The target was a DUF397 domain-containing protein from Streptosporangiaceae.

Target sequence: MTGKTPFNPSAWHRPCNGGSCVELAFDGSRVGVRDSKDDGTGSVLTFTADEWAAFVRAVRRGRFDIAWFRRARRRARLFSRRRP

Starting binder sequence: SEEEIYSFVKSILSSAPDMSIEEKIDIGAKLIITNNMIYLGYSEKEAERYYEEYKEELREIIKSL

Modelled complex:
Amino acid sequence: MTGKTPFNPSAWHRPCNGGSCVELAFDGSRVGVRDSKDDGTGSVLTFTADEWAAFVRAVRRGRFDIAWFRRARRRARLFSRRRP
Amino acid sequence: SEEEIYSFVKSILSSAPDMSIEEKIDIGAKLIITNNMIYLGYSEKEAERYYEEYKEELREIIKSL
């Protein structure tokens, strides 16, 4: 008993032909994310529509380009060092 | 804006409590790099090249949160 409604098996879309991307499903209120190598038995990451919309907006602003990753790495290292 | 990214990464880590952290990191990196680059109009091959080049850097960032 999972406690969450599974996504319709036919709703999964893979945006690439290789195995280096993840599959997405949308059920009207949630976005599911799973590894494309998964044969349907693995766990699914789930996001609300609002969380997903915020992620998409960040992508459209260029938040995930190479310069962003490098800035995020530097900040994460500094933040981690400051934690007791 | 950086807090939005940390919040999204934290959502990935908390979303499936029975999934191993390494699986979450792998799926998250593919989503953040490969799927987004395809969405932005890059070819699949370019997206795969970027994923292979930067996945370890992103994994280290996620682990440090």

All structures and changes in binding described here were predicted by computation, and none was measured experimentally.

## Variant 1: positions 30, 54 and 58

Swapping the binder's lysine 30 to tyrosine, tyrosine 54 to lysine and leucine 58 to tyrosine was computed to be strongly unfavorable, and the starting design remained the running best. Lys30, in the binder's second helix, had formed a salt bridge with target Asp35, hydrogen-bonded to the backbone of target Gly19 and lain along target Ser20, Cys21 and Val22. In the third helix, Tyr54 and Leu58 had rested on target Ile66 and Phe69, respectively. The variant could not be placed reliably on the target, and the damage could have arisen at either site.

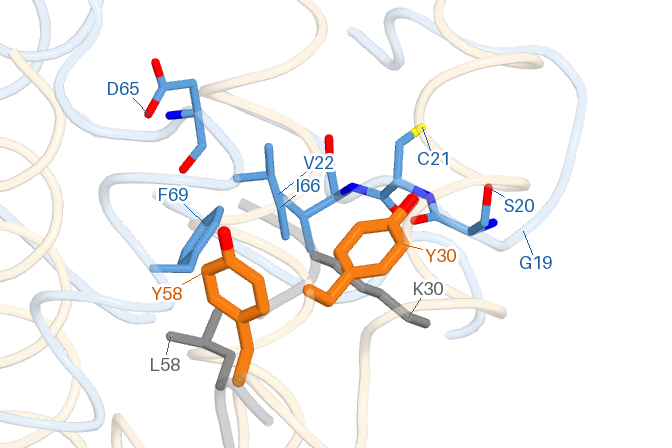
Lysine 30 to tyrosine and leucine 58 to tyrosine, overlaid on the earlier pose near target Ser20, Ile66 and Phe69, with old side chains gray, new ones orange and target residues blue. The close-ups each come from a single predicted structure, whose polar contacts are dashed; only those that persist from model to model count as bonds in the text.

## Variant 2: positions 12, 18 and 30

Isoleucine 12 to valine, aspartate 18 to asparagine and lysine 30 to glutamate were together computed to be highly unfavorable, and were dropped. Binder Ile12, in the first helix, had touched target Phe47, while Asp18 in the following loop only grazed target Ser43. No dependable binding pose emerged. A negative charge facing target Asp35 was a plausible cause, although the other swaps could have contributed.

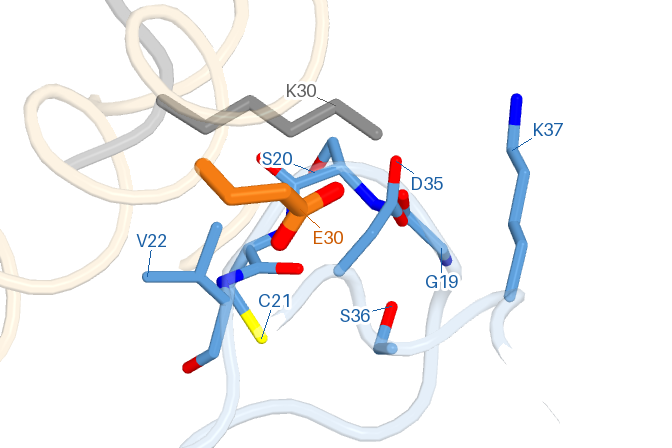
Lysine 30 to glutamate, overlaid on the earlier pose beside target Ser20, Asp35 and Lys37.

## Variant 3: positions 30, 61 and 65

Lysine 30 to glutamate recurred with isoleucine 61 to glutamate and leucine 65 to alanine. This set was also computed to be strongly unfavorable and was discarded. In the binder's third helix, Ile61 had lain against target Phe69 and Arg73, whereas its terminal Leu65 scarcely reached target Ala76. The new pose was uncertain. Charge reversal at position 30 was again suspect, as was a carboxylate next to the target's aromatic ring.

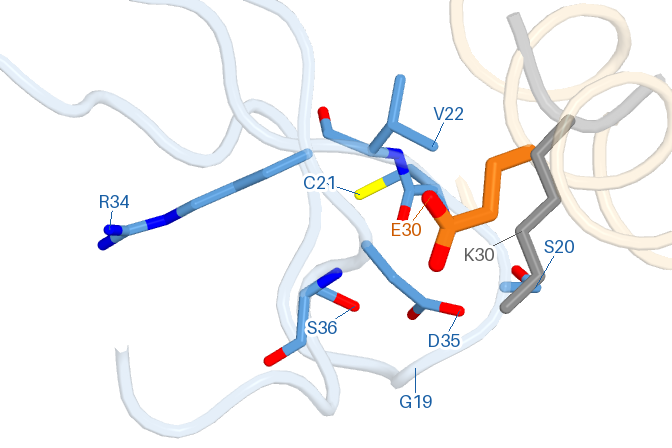
Lysine 30 to glutamate, superimposed on the earlier pose near target Val22, Arg34 and Asp35.

## Variant 4: position 30

On its own, lysine 30 to proline was computed to be highly unfavorable, leaving the running best unchanged. The binder no longer had a well-defined place on the target. Proline could supply neither the salt bridge to target Asp35 nor the hydrogen bond to target Gly19. Because it also tends to break helices, the result showed that the position was sensitive without separating lost contacts from a distorted backbone.

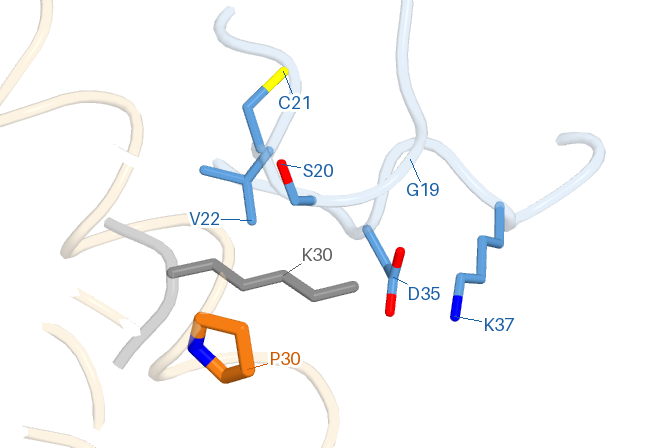
Lysine 30 to proline, overlaid on the earlier pose with target Gly19 through Val22 and Asp35.

## Variant 5: position 12

Isoleucine 12 to alanine was computed to be strongly favorable and gave a new running best. The smaller first-helix side chain still touched target Phe47. Elsewhere, binder Thr34 left target Cys21 for Pro15 and Val22, gaining a hydrogen bond to the latter's backbone, while binder Lys30 and Ile32 lost contact with target Val22 and Phe69, respectively. Removing bulk may have let the binder settle differently, with effects reaching its second helix.

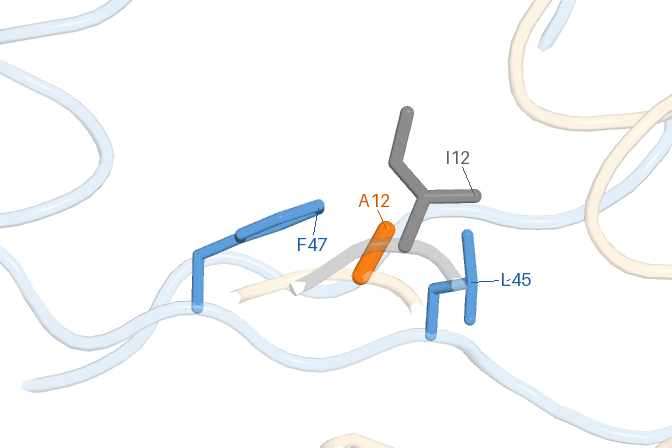
Isoleucine 12 to alanine beside target Leu45 and Phe47.

## Variant 6: positions 16, 34 and 40

The combination of alanine 16 to tyrosine, threonine 34 to tyrosine and leucine 40 to phenylalanine was computed to be very unfavorable and was not kept. Binder Ala16, in a loop, and Leu40, in the second helix, had only skimmed the target, but Thr34 had fitted against target Pro15 and Val22. No reliable pose was found. The added aromatic rings may have crowded the interface, though none could be blamed individually.

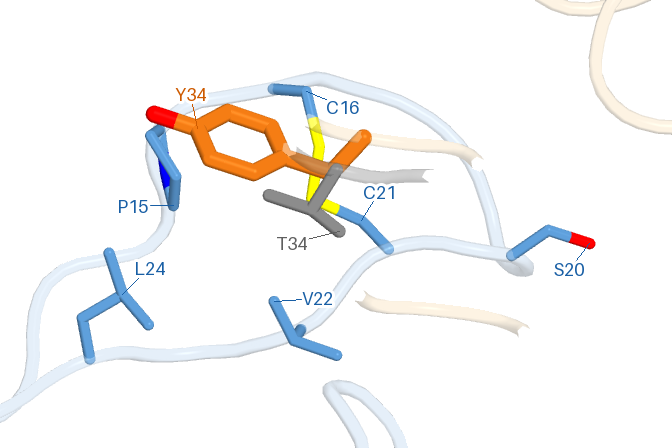
Threonine 34 to tyrosine among target Pro15, Cys16, Val22 and Leu24.

## Variant 7: position 37

Changing methionine 37 to tryptophan was computed to be roughly neutral, so the running best stood. Met37, in the binder's second helix, had leaned on target Cys16, whereas tryptophan merely brushed target Pro15. Binder Glu4 gained a contact with target Arg63. The large ring apparently found no pocket to fill.

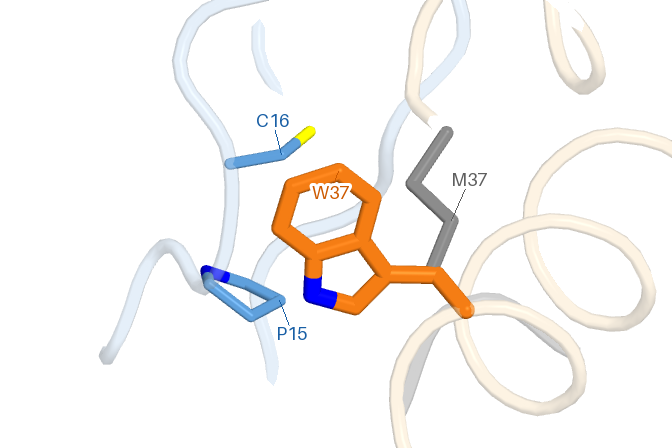
Methionine 37 to tryptophan near target Pro15 and Cys16.

## Variant 8: position 34

Tried alone, threonine 34 to tyrosine was computed to be unfavorable, and threonine stayed. Tyrosine kept the contact with target Pro15 and reached target Leu24, but gave up both packing and the backbone hydrogen bond at target Val22. Binder Ile38 also parted from target Pro15. A small polar residue seemed better suited to this loop. The penalty was milder than in variant 6, suggesting that the accompanying swaps there had added harm.

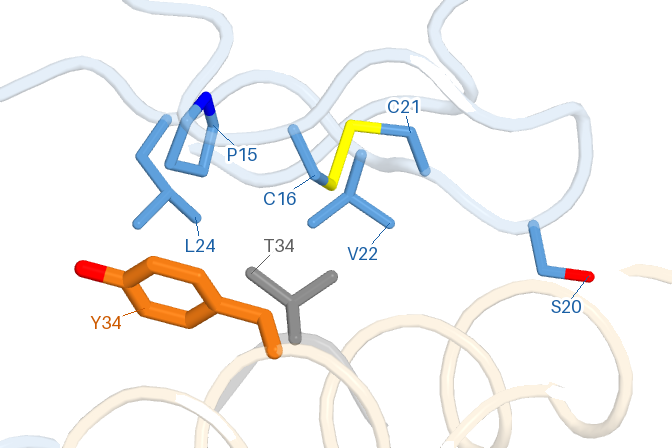
Threonine 34 to tyrosine with target Pro15, Val22 and Leu24.

## Variant 9: positions 8, 15 and 60

Phenylalanine 8 to threonine, serine 15 to glycine and glutamate 60 to alanine were jointly computed to be strongly unfavorable, and none was retained. Phe8, in the binder's first helix, had nestled against target Phe47 and Phe55. In the following loop, Ser15 had touched target Leu45 and hydrogen-bonded to the backbone of target Thr46. Neither replacement held a consistent contact, and binder Ser11 lost target Phe47. Position 60, in the third helix, had no lasting partner before or after, so the other two swaps were the likelier causes.

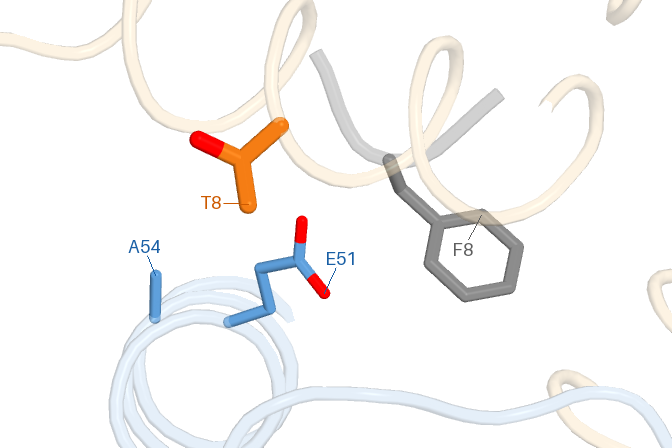
Phenylalanine 8 to threonine near target Glu51 and Ala54, with the old binder overlaid on the new pose.

## Variant 10: position 50

Tyrosine 50 to arginine made little computed difference and was not adopted. Both side chains reached target Ile66 from the third helix, but arginine brought its positive charge near target Arg70. Binder Glu48 meanwhile gained hydrogen bonds to the backbone of target Gly19 and Ser20. Gains and repulsion may have roughly cancelled.

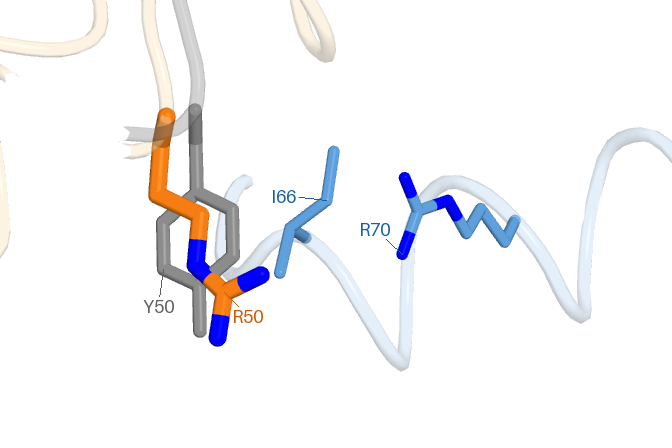
Tyrosine 50 to arginine beside target Ile66 and Arg70.

## Variant 11: position 32

The swap of isoleucine 32 to glutamate was computed to be unfavorable and was set aside. From the second helix, isoleucine had rested on target Phe64. Glutamate touched both that ring and target Phe69, but probably paid a price for shedding water in nonpolar surroundings. An added contact did not make up for the apparent chemical mismatch.

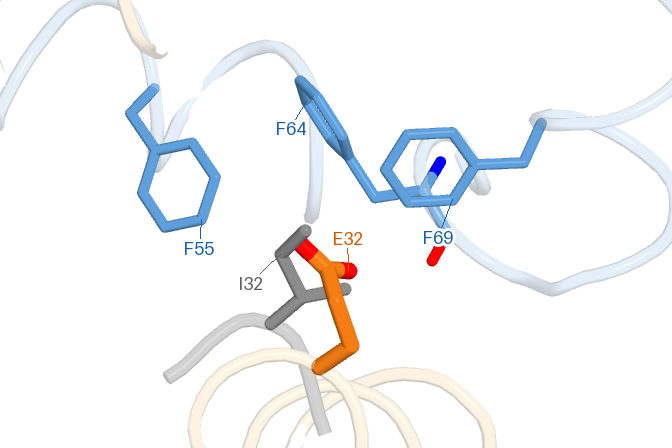
Isoleucine 32 to glutamate among target Phe55, Phe64 and Phe69.

## Variant 12: position 26

Aspartate 26 to leucine was computed to be highly unfavorable, so aspartate remained. Binder Asp26, in the second helix, had sat close to target Asp35, and removing one of two neighboring negative charges might have seemed helpful. Instead, the variant lacked any convincing pose. The contacts did not explain this result.

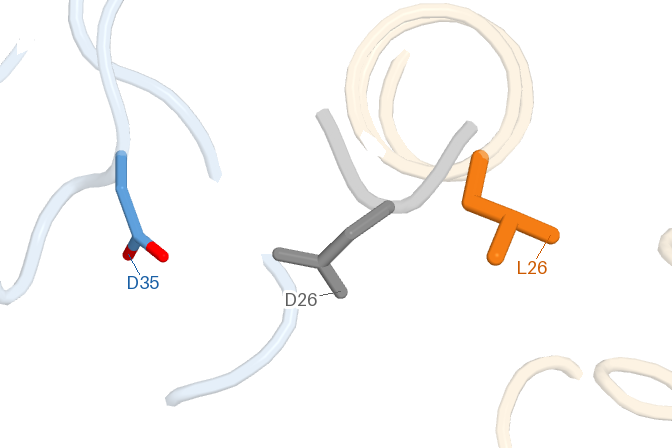
Aspartate 26 to leucine, overlaid on the earlier pose next to target Asp35.

## Variant 13: position 31

Leucine 31 to alanine, computed to be favorable, joined Ala12 in the running best. Leucine had extended from the second helix to target Val22, Val33, Trp52 and Phe55, of which alanine retained only Phe55. However, binder Ser15 now lay against target Thr46, binder Tyr42 hydrogen-bonded to the backbone of target Ile66, and binder Thr34 traded target Pro15 for Cys16. As at position 12, a smaller side chain may have allowed a better fit elsewhere.

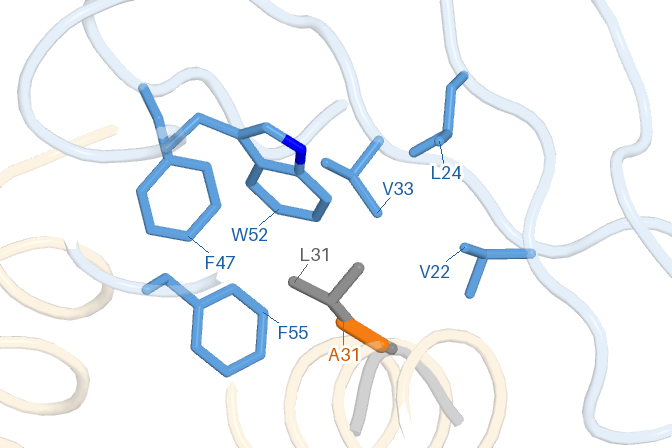
Leucine 31 to alanine with target Val22, Val33, Trp52 and Phe55.

## Variant 14: positions 4, 14 and 27

Together, glutamate 4 to aspartate, serine 14 to lysine and isoleucine 27 to leucine were computed to be favorable, and all were carried forward. In the binder's first helix, Asp4 kept a salt bridge to target Arg63 but lost the one to Arg61. Binder Lys14 paired with target Glu51, where serine had lacked a regular partner. In the second helix, Leu27 preserved the contact with target Leu45 and exchanged target Val33 for Arg34 and Asp35. The new charge pair or the altered packing could have helped, but their contributions were not separable.

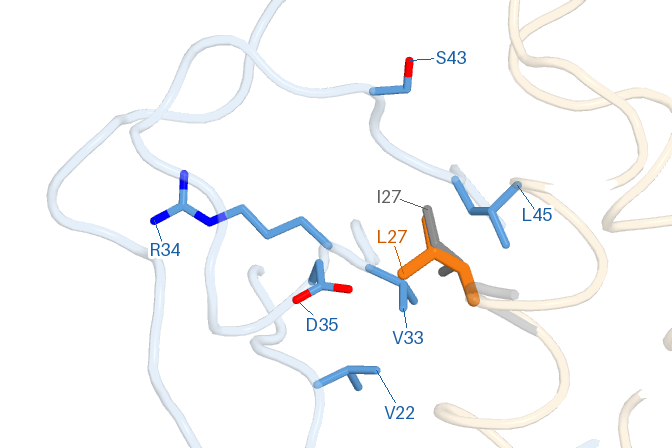
Isoleucine 27 to leucine near target Val33, Arg34, Asp35 and Leu45.

## Variant 15: position 11

Serine 11 to asparagine was computed to be essentially neutral, and the running best kept serine. Either residue could lie against target Phe47 and Glu51 from the first helix, but only serine hydrogen-bonded to that glutamate. The bond therefore appeared dispensable while the packing survived.

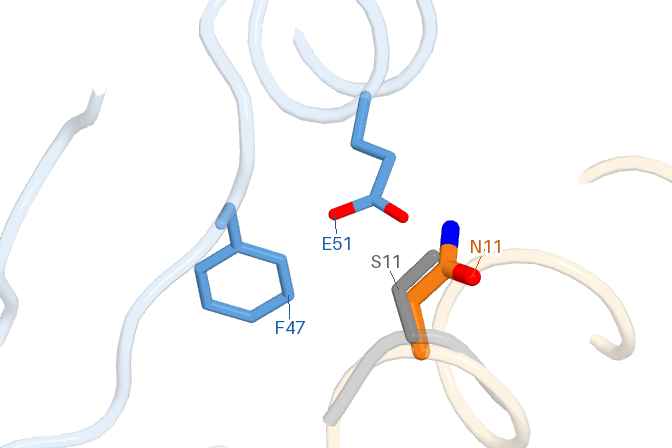
Serine 11 to asparagine beside target Phe47 and Glu51.

## Variant 16: positions 1, 27 and 36

A variant carrying serine 1 to aspartate, leucine 27 to phenylalanine and asparagine 36 to aspartate was computed to be strongly unfavorable and went no further. Binder Ser1 had hardly met the target, but Leu27 had fitted against target Arg34, Asp35 and Leu45, and Asn36, also in the second helix, had hydrogen-bonded to the backbone of target Phe64. Without a trustworthy new pose, the cause stayed open. Phenylalanine may have been too bulky, or aspartate, which lacks asparagine's donor group, may have broken the backbone bond.

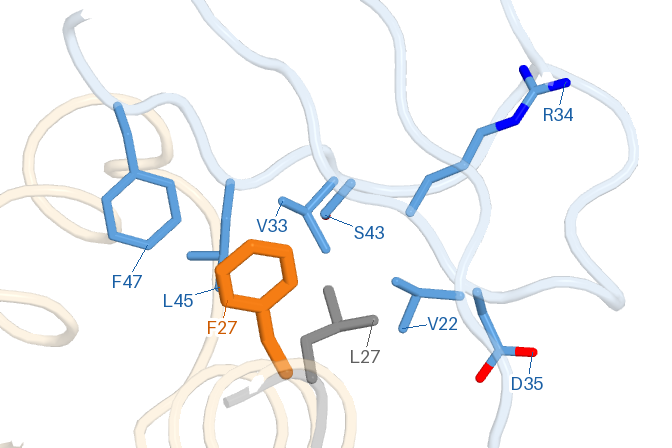
Leucine 27 to phenylalanine, overlaid on the earlier pose among target Arg34, Asp35 and Leu45.

## Variant 17: position 64

No appreciable change was computed for serine 64 to leucine, which was left out. Neither residue, at the end of the binder's third helix, engaged the target consistently. The pose nevertheless shifted: binder Glu2 moved its salt bridge from target Arg75 to Arg63, and binder Asp4 moved from target Ala58 to Ala54. No contact at the swapped position accounted for this.

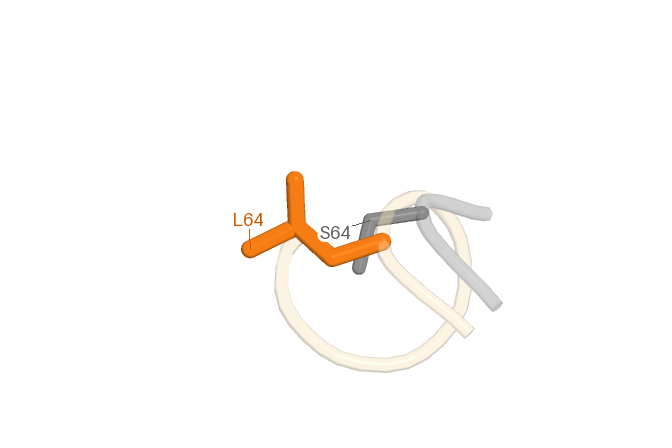
Serine 64 to leucine, with the old binder overlaid on the new pose and no target residue near enough to draw.

## Variant 18: position 2

Glutamate 2 to proline was computed to be about neutral and was not taken up. Glutamate had touched target Ala72 and formed a salt bridge with target Arg75, and proline maintained neither interaction. These contacts seemed to contribute little, and proline is generally easier to accommodate at the start of a helix, as here, than in its middle.

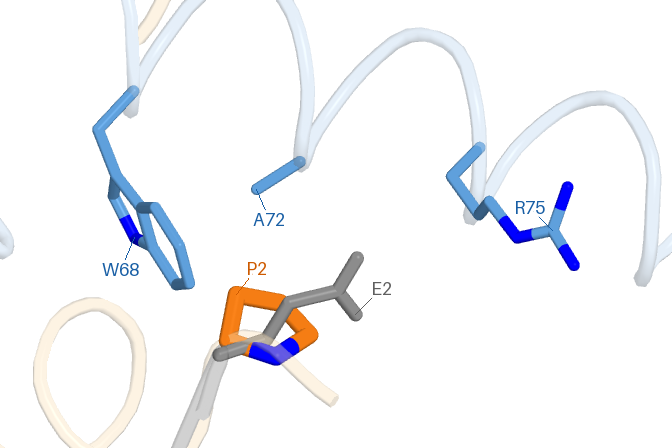
Glutamate 2 to proline near target Trp68, Ala72 and Arg75.

## The resulting design

The best design overall was variant 14, computed to be much more favorable than the start. It carried glutamate 4 to aspartate, isoleucine 12 to alanine, serine 14 to lysine, isoleucine 27 to leucine and leucine 31 to alanine.

Final binder sequence: SEEDIYSFVKSALKSAPDMSIEEKIDLGAKAIITNNMIYLGYSEKEAERYYEEYKEELREIIKSL

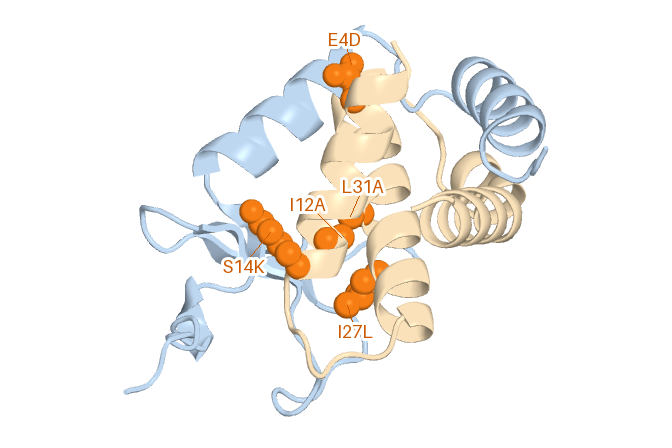
The whole final complex, with the target pale blue, the binder pale orange and side chains that differ from the start as orange spheres.

The predictions favored a nonpolar binder face of carefully limited bulk against target Phe47, Phe55, Phe64 and Phe69. It combined an aromatic ring at binder position 8 and hydrophobic residues at 32, 58 and 61 with alanines at 12 and 31, the only swaps that helped on their own. Around it, the favored design had lysine at 30 to pair with target Asp35, a small hydrogen-bonding residue at 34 for the target loop around Val22, and aspartate at 26 for reasons that remained unclear. Support for binder Asp4, Phe8, Lys14, Ser15, Leu27, Asn36, Tyr54, Leu58 and Ile61 came only from contacts and combined swaps.

The predictions argued against proline at binder position 30, leucine at 26, a negative charge at 32 and a large ring at 34, and less directly against glutamate or tyrosine at 30. The swaps tried at 2, 11, 37, 50 and 64 mattered little. Predicted binding was best when the binder kept its central salt bridge and its hydrogen bonds to the target backbone, and covered the aromatic patch without overfilling it.